The target was the Hpt domain-containing protein from Cryobacterium.

Target sequence: MTREEGAHLEQAALRDLDEQLGGDSVPQQRFVGDFVALWGVRTERLERALDHAHLHDADVVLLSIRSTSRMLGAVRLEAEAALMHRAVLRGDVSVARAHLPRLCSLGTEACRDLKAHFSL

Starting nanobody, numbered sequentially along the chain: QVKLQQSGGGLVQPGGSLRLSCAASESFSYGYRMGWYRQAPGNQRELVATILDDGSINYADSVKGRFTISRDNAKNTVYLQMNNLEPGDTAVYYCNLIIVTFADGALSYWGQGTQVTVSS

Structure prediction before any mutation:
């Protein structure tokens, strides 16, 4: 099943986000658009933080990815970000870095799925 | 705009206990993390303990089993209970709050710092 290899978007989470934003689809599309547009910048920031062992910066970026993935229903991306985040909070840079390829792959897939869902 | 007010700290003998407090000027429902850092003279600031909005907790190895982080949501306050203190725990302790934003990812706020001194 090709869907099981991707980030998988939970429709219930997207409905909850729409309700949190007042039911107006313009704020939801903007939130989604920002996530997609900033994904590359966030992964570059995360990689640099890990390369320089700037763990507070990694903490900041991973909290953002974890929280926004949860709000968008990107369940596999959220789960990978959570594993990576726990490693960062323990100071385990090498374990955190080992998660980066899968995080990036899941994030790219989530962005693809969001673009398709919202016709971006 | 968010202010973190720290209290507690002081001088204590080895084996003693102290409790630090950090009150946030606003409440947060999701997408945030509170934590404690410490900085000894001549050293970099290091992460001690974190508590996330979902209640998950992490400790640095050097304090595990001796320190306990907790949160009182009604008071928007995070605590650090420090038991069996050692001279190596001497440092300025900083409260840290990271809040997820929809536009720019996340923002990081710091308390003013609280001195903890462990000496006989």

All structures and binding changes described here were predicted by computation rather than observed.

## Mutant 1

The binder received L52S, S56I, F102G and S108G. CDR3 Phe102 had packed against target Phe31 and Met71, Ser108 had hydrogen-bonded to target His56, and the CDR2 pair had contributed little. The mutant's predicted grip was looser than the starting design's. The pose shifted and both CDR3 interactions disappeared, a loss that Gly102's backbone hydrogen bond to target Arg42 apparently could not offset.

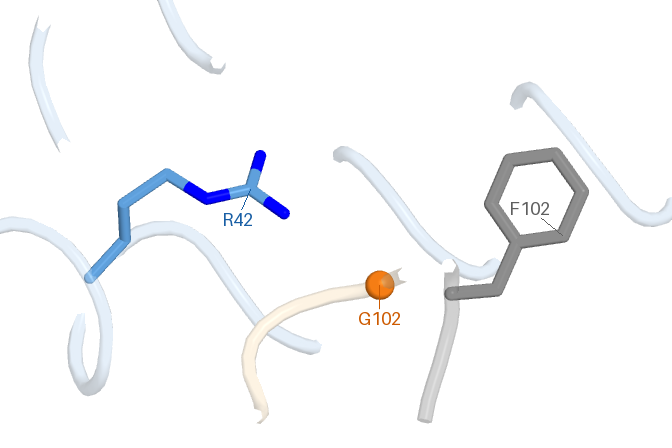
F102G beside target Arg42, with the old binder overlaid on the new pose (old side chain gray, new orange, target blue). Here and below, any dashes link polar atoms that lie close in one sampled model; the discussion ignores those that don't recur across predictions.

## Mutant 2

G31S replaced a CDR1 glycine that grazed the target, and F102L the ring against target Phe31 and Met71. In prediction, the pair greatly underperformed the working design, still the starting sequence. Ser31 hydrogen-bonded to target Ser67 and Arg70, and Leu102 kept both partners. However, binder Tyr30 left target Met71 and binder Asp54 lost its salt bridge to target Arg66, possibly outweighing the gains.

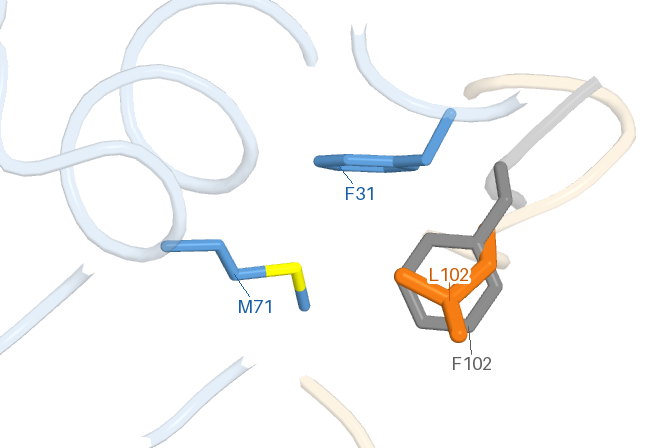
F102L with target Phe31 and Met71.

## Mutant 3

L52I, N58S, N96Q and G105S were combined. Only CDR2 Asn58 had made substantial contact, packing against target Leu89 and hydrogen-bonding to its backbone. The modelled interface was plausibly less stable. In a shifted pose, Ile52 met target Leu63 and Arg66, but Ser58 and framework Leu47 both lost target Leu89, suggesting a cost to uncovering that leucine.

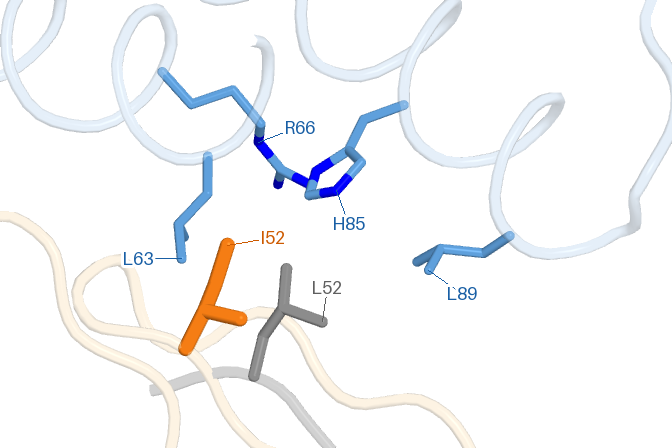
L52I with target Leu63, Arg66, His85 and Leu89.

## Mutant 4

This mutant carried G31A, T50S, D54G and D104L. CDR2 Asp54 had paired with target Arg66, while the others touched the target only lightly. Calculations indicated that the set strongly disfavored complex formation. No reliable pose emerged, so removing acids near target arginines was only a possible cause.

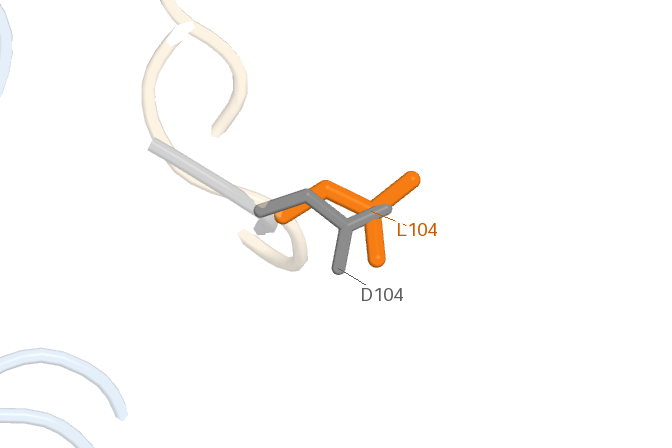
D104L, with no target residue near enough to be drawn.

## Mutant 5

Y30D, G31S, Y32M and R33L rewrote part of CDR1, where Tyr30 had rested on target Met71 and Arg33 had formed a salt bridge with target Asp59. They left a much weaker predicted binder. The model could not place it confidently, and the responsible mutation remained unknown.

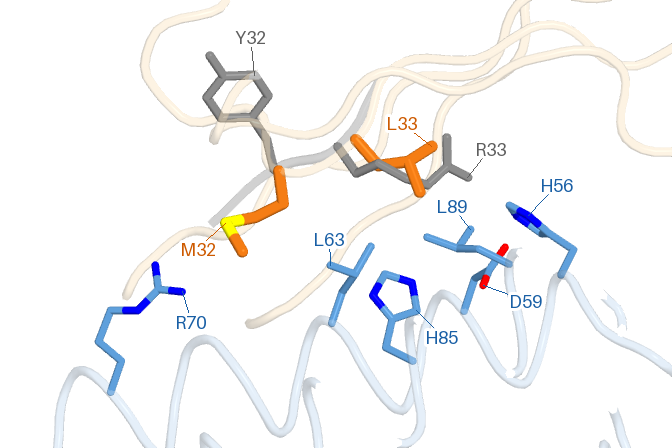
R33L and Y32M near target His56, Asp59, Leu63 and Arg70.

## Mutant 6

Y30F and N58I altered the residues against target Met71 and Leu89, respectively. The predicted grip was about as tight as before, and the working design was retained. Phe30 added target Ser67, Ile58 added target Arg86, and binder Asp61 paired with target Arg90. Weakened contact around target His56 and Asp59 may have cancelled these gains.

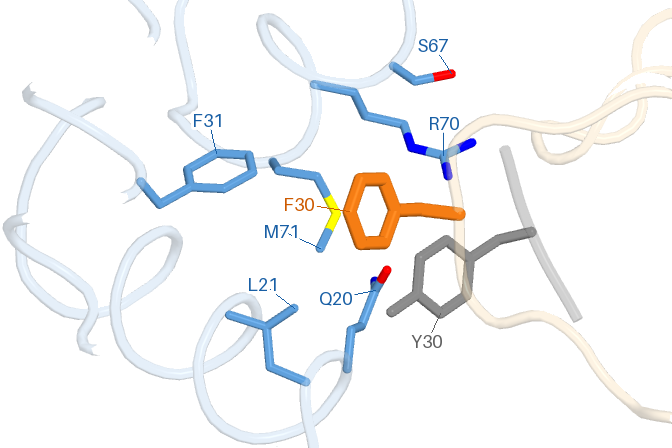
Y30F with target Phe31, Ser67, Arg70 and Met71.

## Mutant 7

N58Y replaced the asparagine on target Leu89, and G105D a CDR3 glycine that brushed target Arg42 and Ser64. The pair outperformed the working design in prediction and replaced it. Tyr58 spanned target Leu89 and Arg90, plausibly because a ring suits both leucine and arginine's long stem. Asp105 made no persistent contact, but neighboring Asp104 engaged target Arg42 and Ser64, so either mutation could have helped.

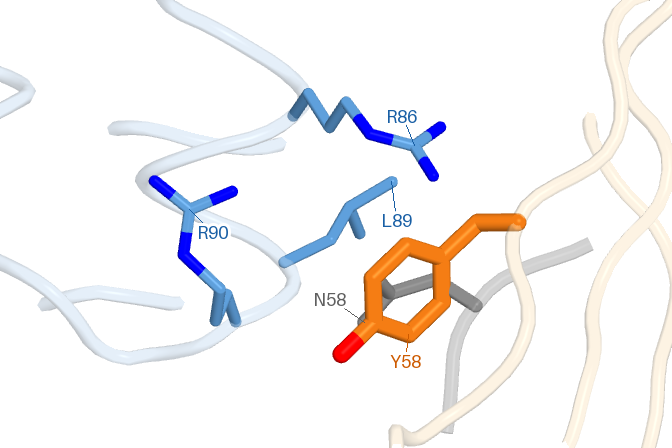
N58Y with target Arg86, Leu89 and Arg90.

## Mutant 8

Y30W, G31R and Y32E accompanied D104N. Tyr30 had contacted target Thr68 and Met71, and Asp104 had made a salt bridge to target Arg42 and hydrogen bonds to target Arg45 and Ser64. The computed interface was plausibly less stable. The binder moved, with Trp30 and Arg31 on target Met71 and Asn104 against target Phe31, Asp34 and Phe35. Losing the salt bridge may have contributed.

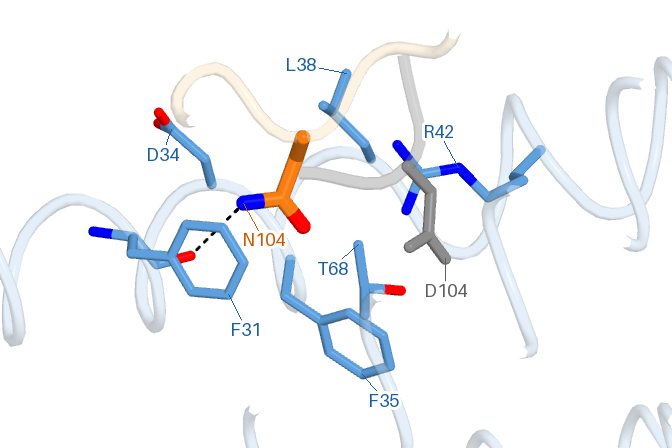
D104N near target Phe31, Asp34, Phe35 and Arg42, with the old binder overlaid on the new pose.

## Mutant 9

D53T removed a CDR2 salt bridge to target Arg70, and F102N the ring on target Phe31. Calculations indicated that they strongly disfavored association. In an altered pose, Thr53 only grazed target Arg70. Asn102 still met target Phe31, but a polar amide probably suited that nonpolar surface poorly.

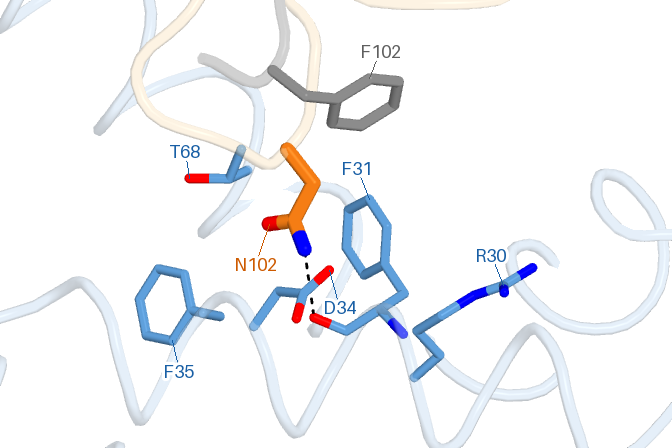
F102N with target Phe31, Asp34, Phe35 and Thr68.

## Mutant 10

R33G, D54K, Y58R and A106V changed the partners of target Asp59, Arg66/Arg70, Leu89/Arg90 and Val60, respectively. The result was a far weaker predicted binder. No dependable pose was found, although repulsion between the new positive charges and the target's arginines was a reasonable suspicion.

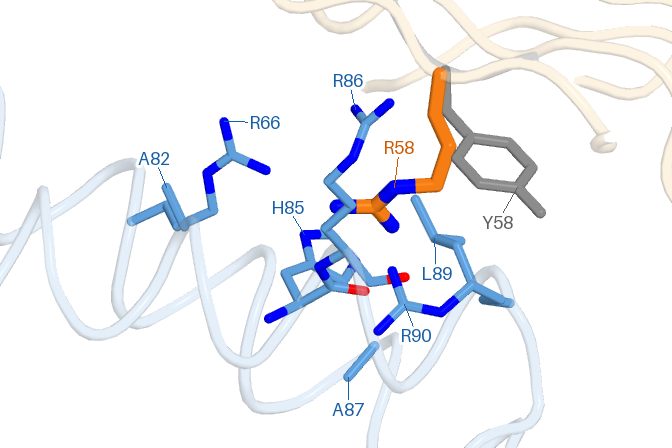
Y58R overlaid on the earlier design's pose, near target Arg66, Arg86, Leu89 and Arg90.

## Mutant 11

Y32G, T50H, D53G and S56D were introduced together. Asp53 had paired with target Arg70, Ser56 had hydrogen-bonded to target Arg66, and the others had made marginal contact. The predicted grip was much looser. The pose changed, with His50 on target Leu89 and Asp56 bridging target Arg66 and Arg86. Losing Asp53's salt bridge and Tyr58's contact with target Arg90 may have mattered more.

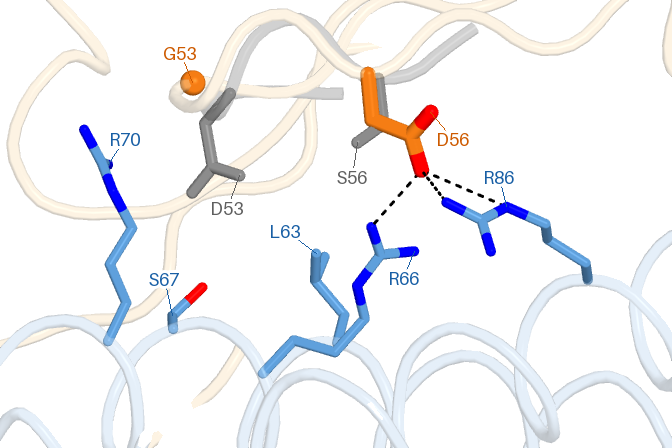
S56D and D53G with target Arg66, Arg70 and Arg86.

## Mutant 12

L52I altered a CDR2 leucine lightly touching target Leu63, Arg66 and His85, while A103G altered a CDR3 residue without stable contacts. The pair surpassed the working design in prediction and was carried forward. Ile52 packed against target Arg66, and Gly103 remained unengaged. Better packing or loop flexibility could have helped, though L52I had also appeared in the less favorable mutant 3.

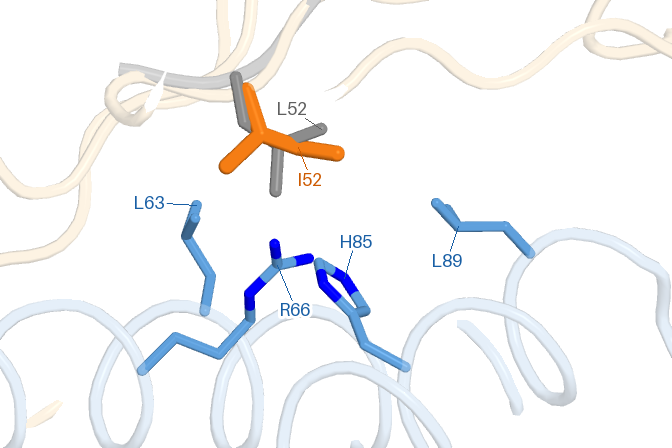
L52I with target Leu63, Arg66, His85 and Leu89.

## Mutant 13

I57T changed a CDR2 residue whose backbone hydrogen-bonded to target Arg86, and V100A shortened a CDR3 side chain against target Val60, Leu63 and Ser64. The modelled interface was plausibly far less stable. The binder shifted, Thr57 disengaged, and Ala100 only skimmed target Leu63 and Ser67. In this setting, nothing appeared to make up for the lost packing.

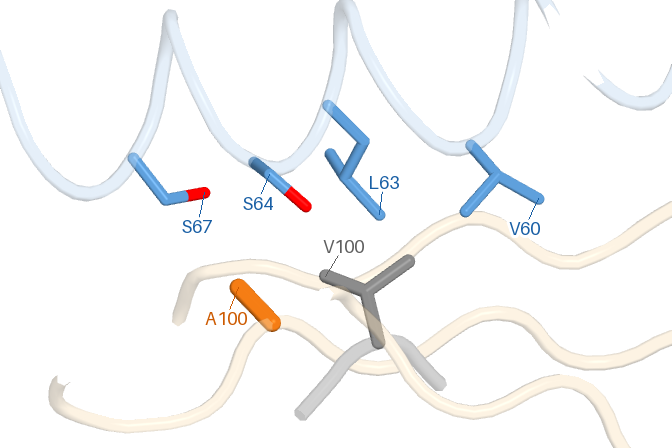
V100A with target Val60, Leu63, Ser64 and Ser67.

## Mutant 14

R33K and D54N altered the salt bridges to target Asp59 and Arg66, respectively. Calculations indicated that they strongly disfavored complex formation. Lys33 preserved its bridge, whereas neutral Asn54 kept only packing against target Arg70. The missing charge was the likelier cause, though it was not tested alone.

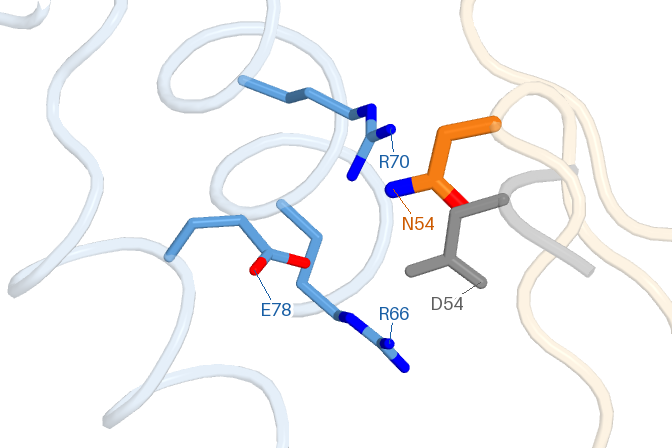
D54N with target Arg66, Arg70 and Glu78.

## Mutant 15

Y30S and R33S were combined with I57T and V100A. Tyr30 had lain against target Ser67 and Met71, Arg33 had paired with target Asp59, and Ile57 and Val100 began as in mutant 13. The set yielded a stronger predicted binder, which became the working design. Ser30 and Thr57 made no lasting contact, Ser33 hydrogen-bonded to target Asp59, and Ala100 packed against target Leu63.

The contrast with mutant 13 implicated one or both CDR1 mutations. Smaller side chains may have allowed the new pose, which brought framework Tyr37 and Leu47 onto target His56 and Leu55 while giving up Asp54's salt bridge.

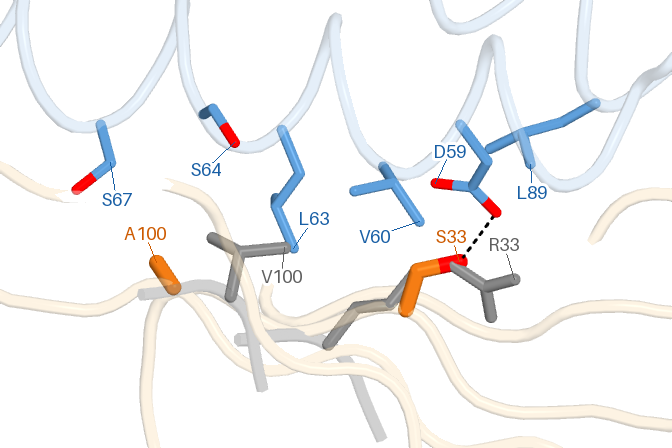
V100A and R33S with target Asp59, Val60, Leu63 and Ser64.

## Mutant 16

I52Y enlarged a residue now only brushing target Arg66 and Leu89, and F102L replaced the ring on target Phe31 and Met71. The predicted grip was far looser. Tyr52 reached target Leu63, His85 and Leu89, but the pose moved, Leu102 lost target Met71, and Ser33 lost target Asp59. Either added bulk or the missing ring could have been responsible.

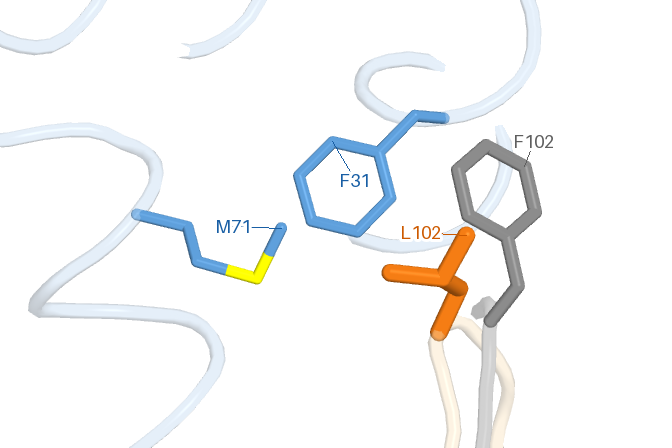
F102L with target Phe31 and Met71, with the old binder overlaid on the new pose.

## Final design

Mutant 15 was the best overall, carrying Y30S, R33S, L52I, I57T, N58Y, V100A, A103G and G105D. It was predicted to bind far better than the starting nanobody, through a confidently modelled interface.

Final sequence: QVKLQQSGGGLVQPGGSLRLSCAASESFSSGYSMGWYRQAPGNQRELVATIIDDGSTYYADSVKGRFTISRDNAKNTVYLQMNNLEPGDTAVYYCNLIIATFGDDALSYWGQGTQVTVSS

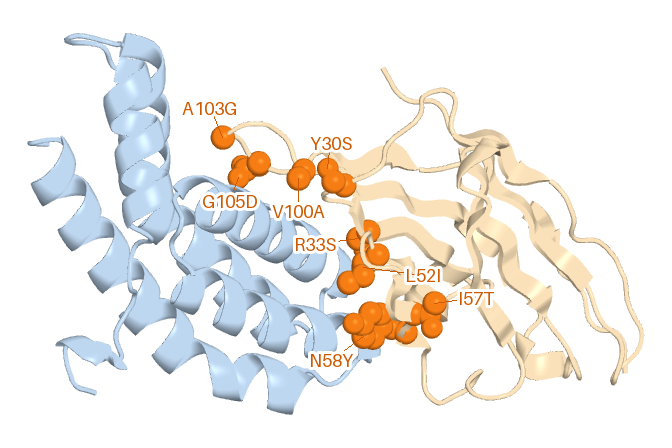
The final complex, with the target pale blue, the binder pale orange and side chains differing from the start as orange spheres.

The predictions favored nonpolar coverage of the target's helices: binder Phe102 on Phe31 and Met71; binder Ile98, Ala100 and Ala106 around Leu63; and binder Leu47, Thr50 and aromatic Tyr58 around Leu89. Target His56 was held by packing from binder Tyr37, Ile98 and Trp110 and a hydrogen bond from Ser108. Binder Ser33 supplied a small polar partner for target Asp59, and binder Asp105 ultimately formed salt bridges with target Arg42 and Arg45.

The predictions argued against replacing binder Phe102 or Gly31, removing the acids at binder positions 53, 54 and 104, and adding positive charge near the target's arginines. These changes were only tested in combinations, and some preferences may depend on the pose, as the small side chain at binder position 100 was favored only alongside a trimmed CDR1.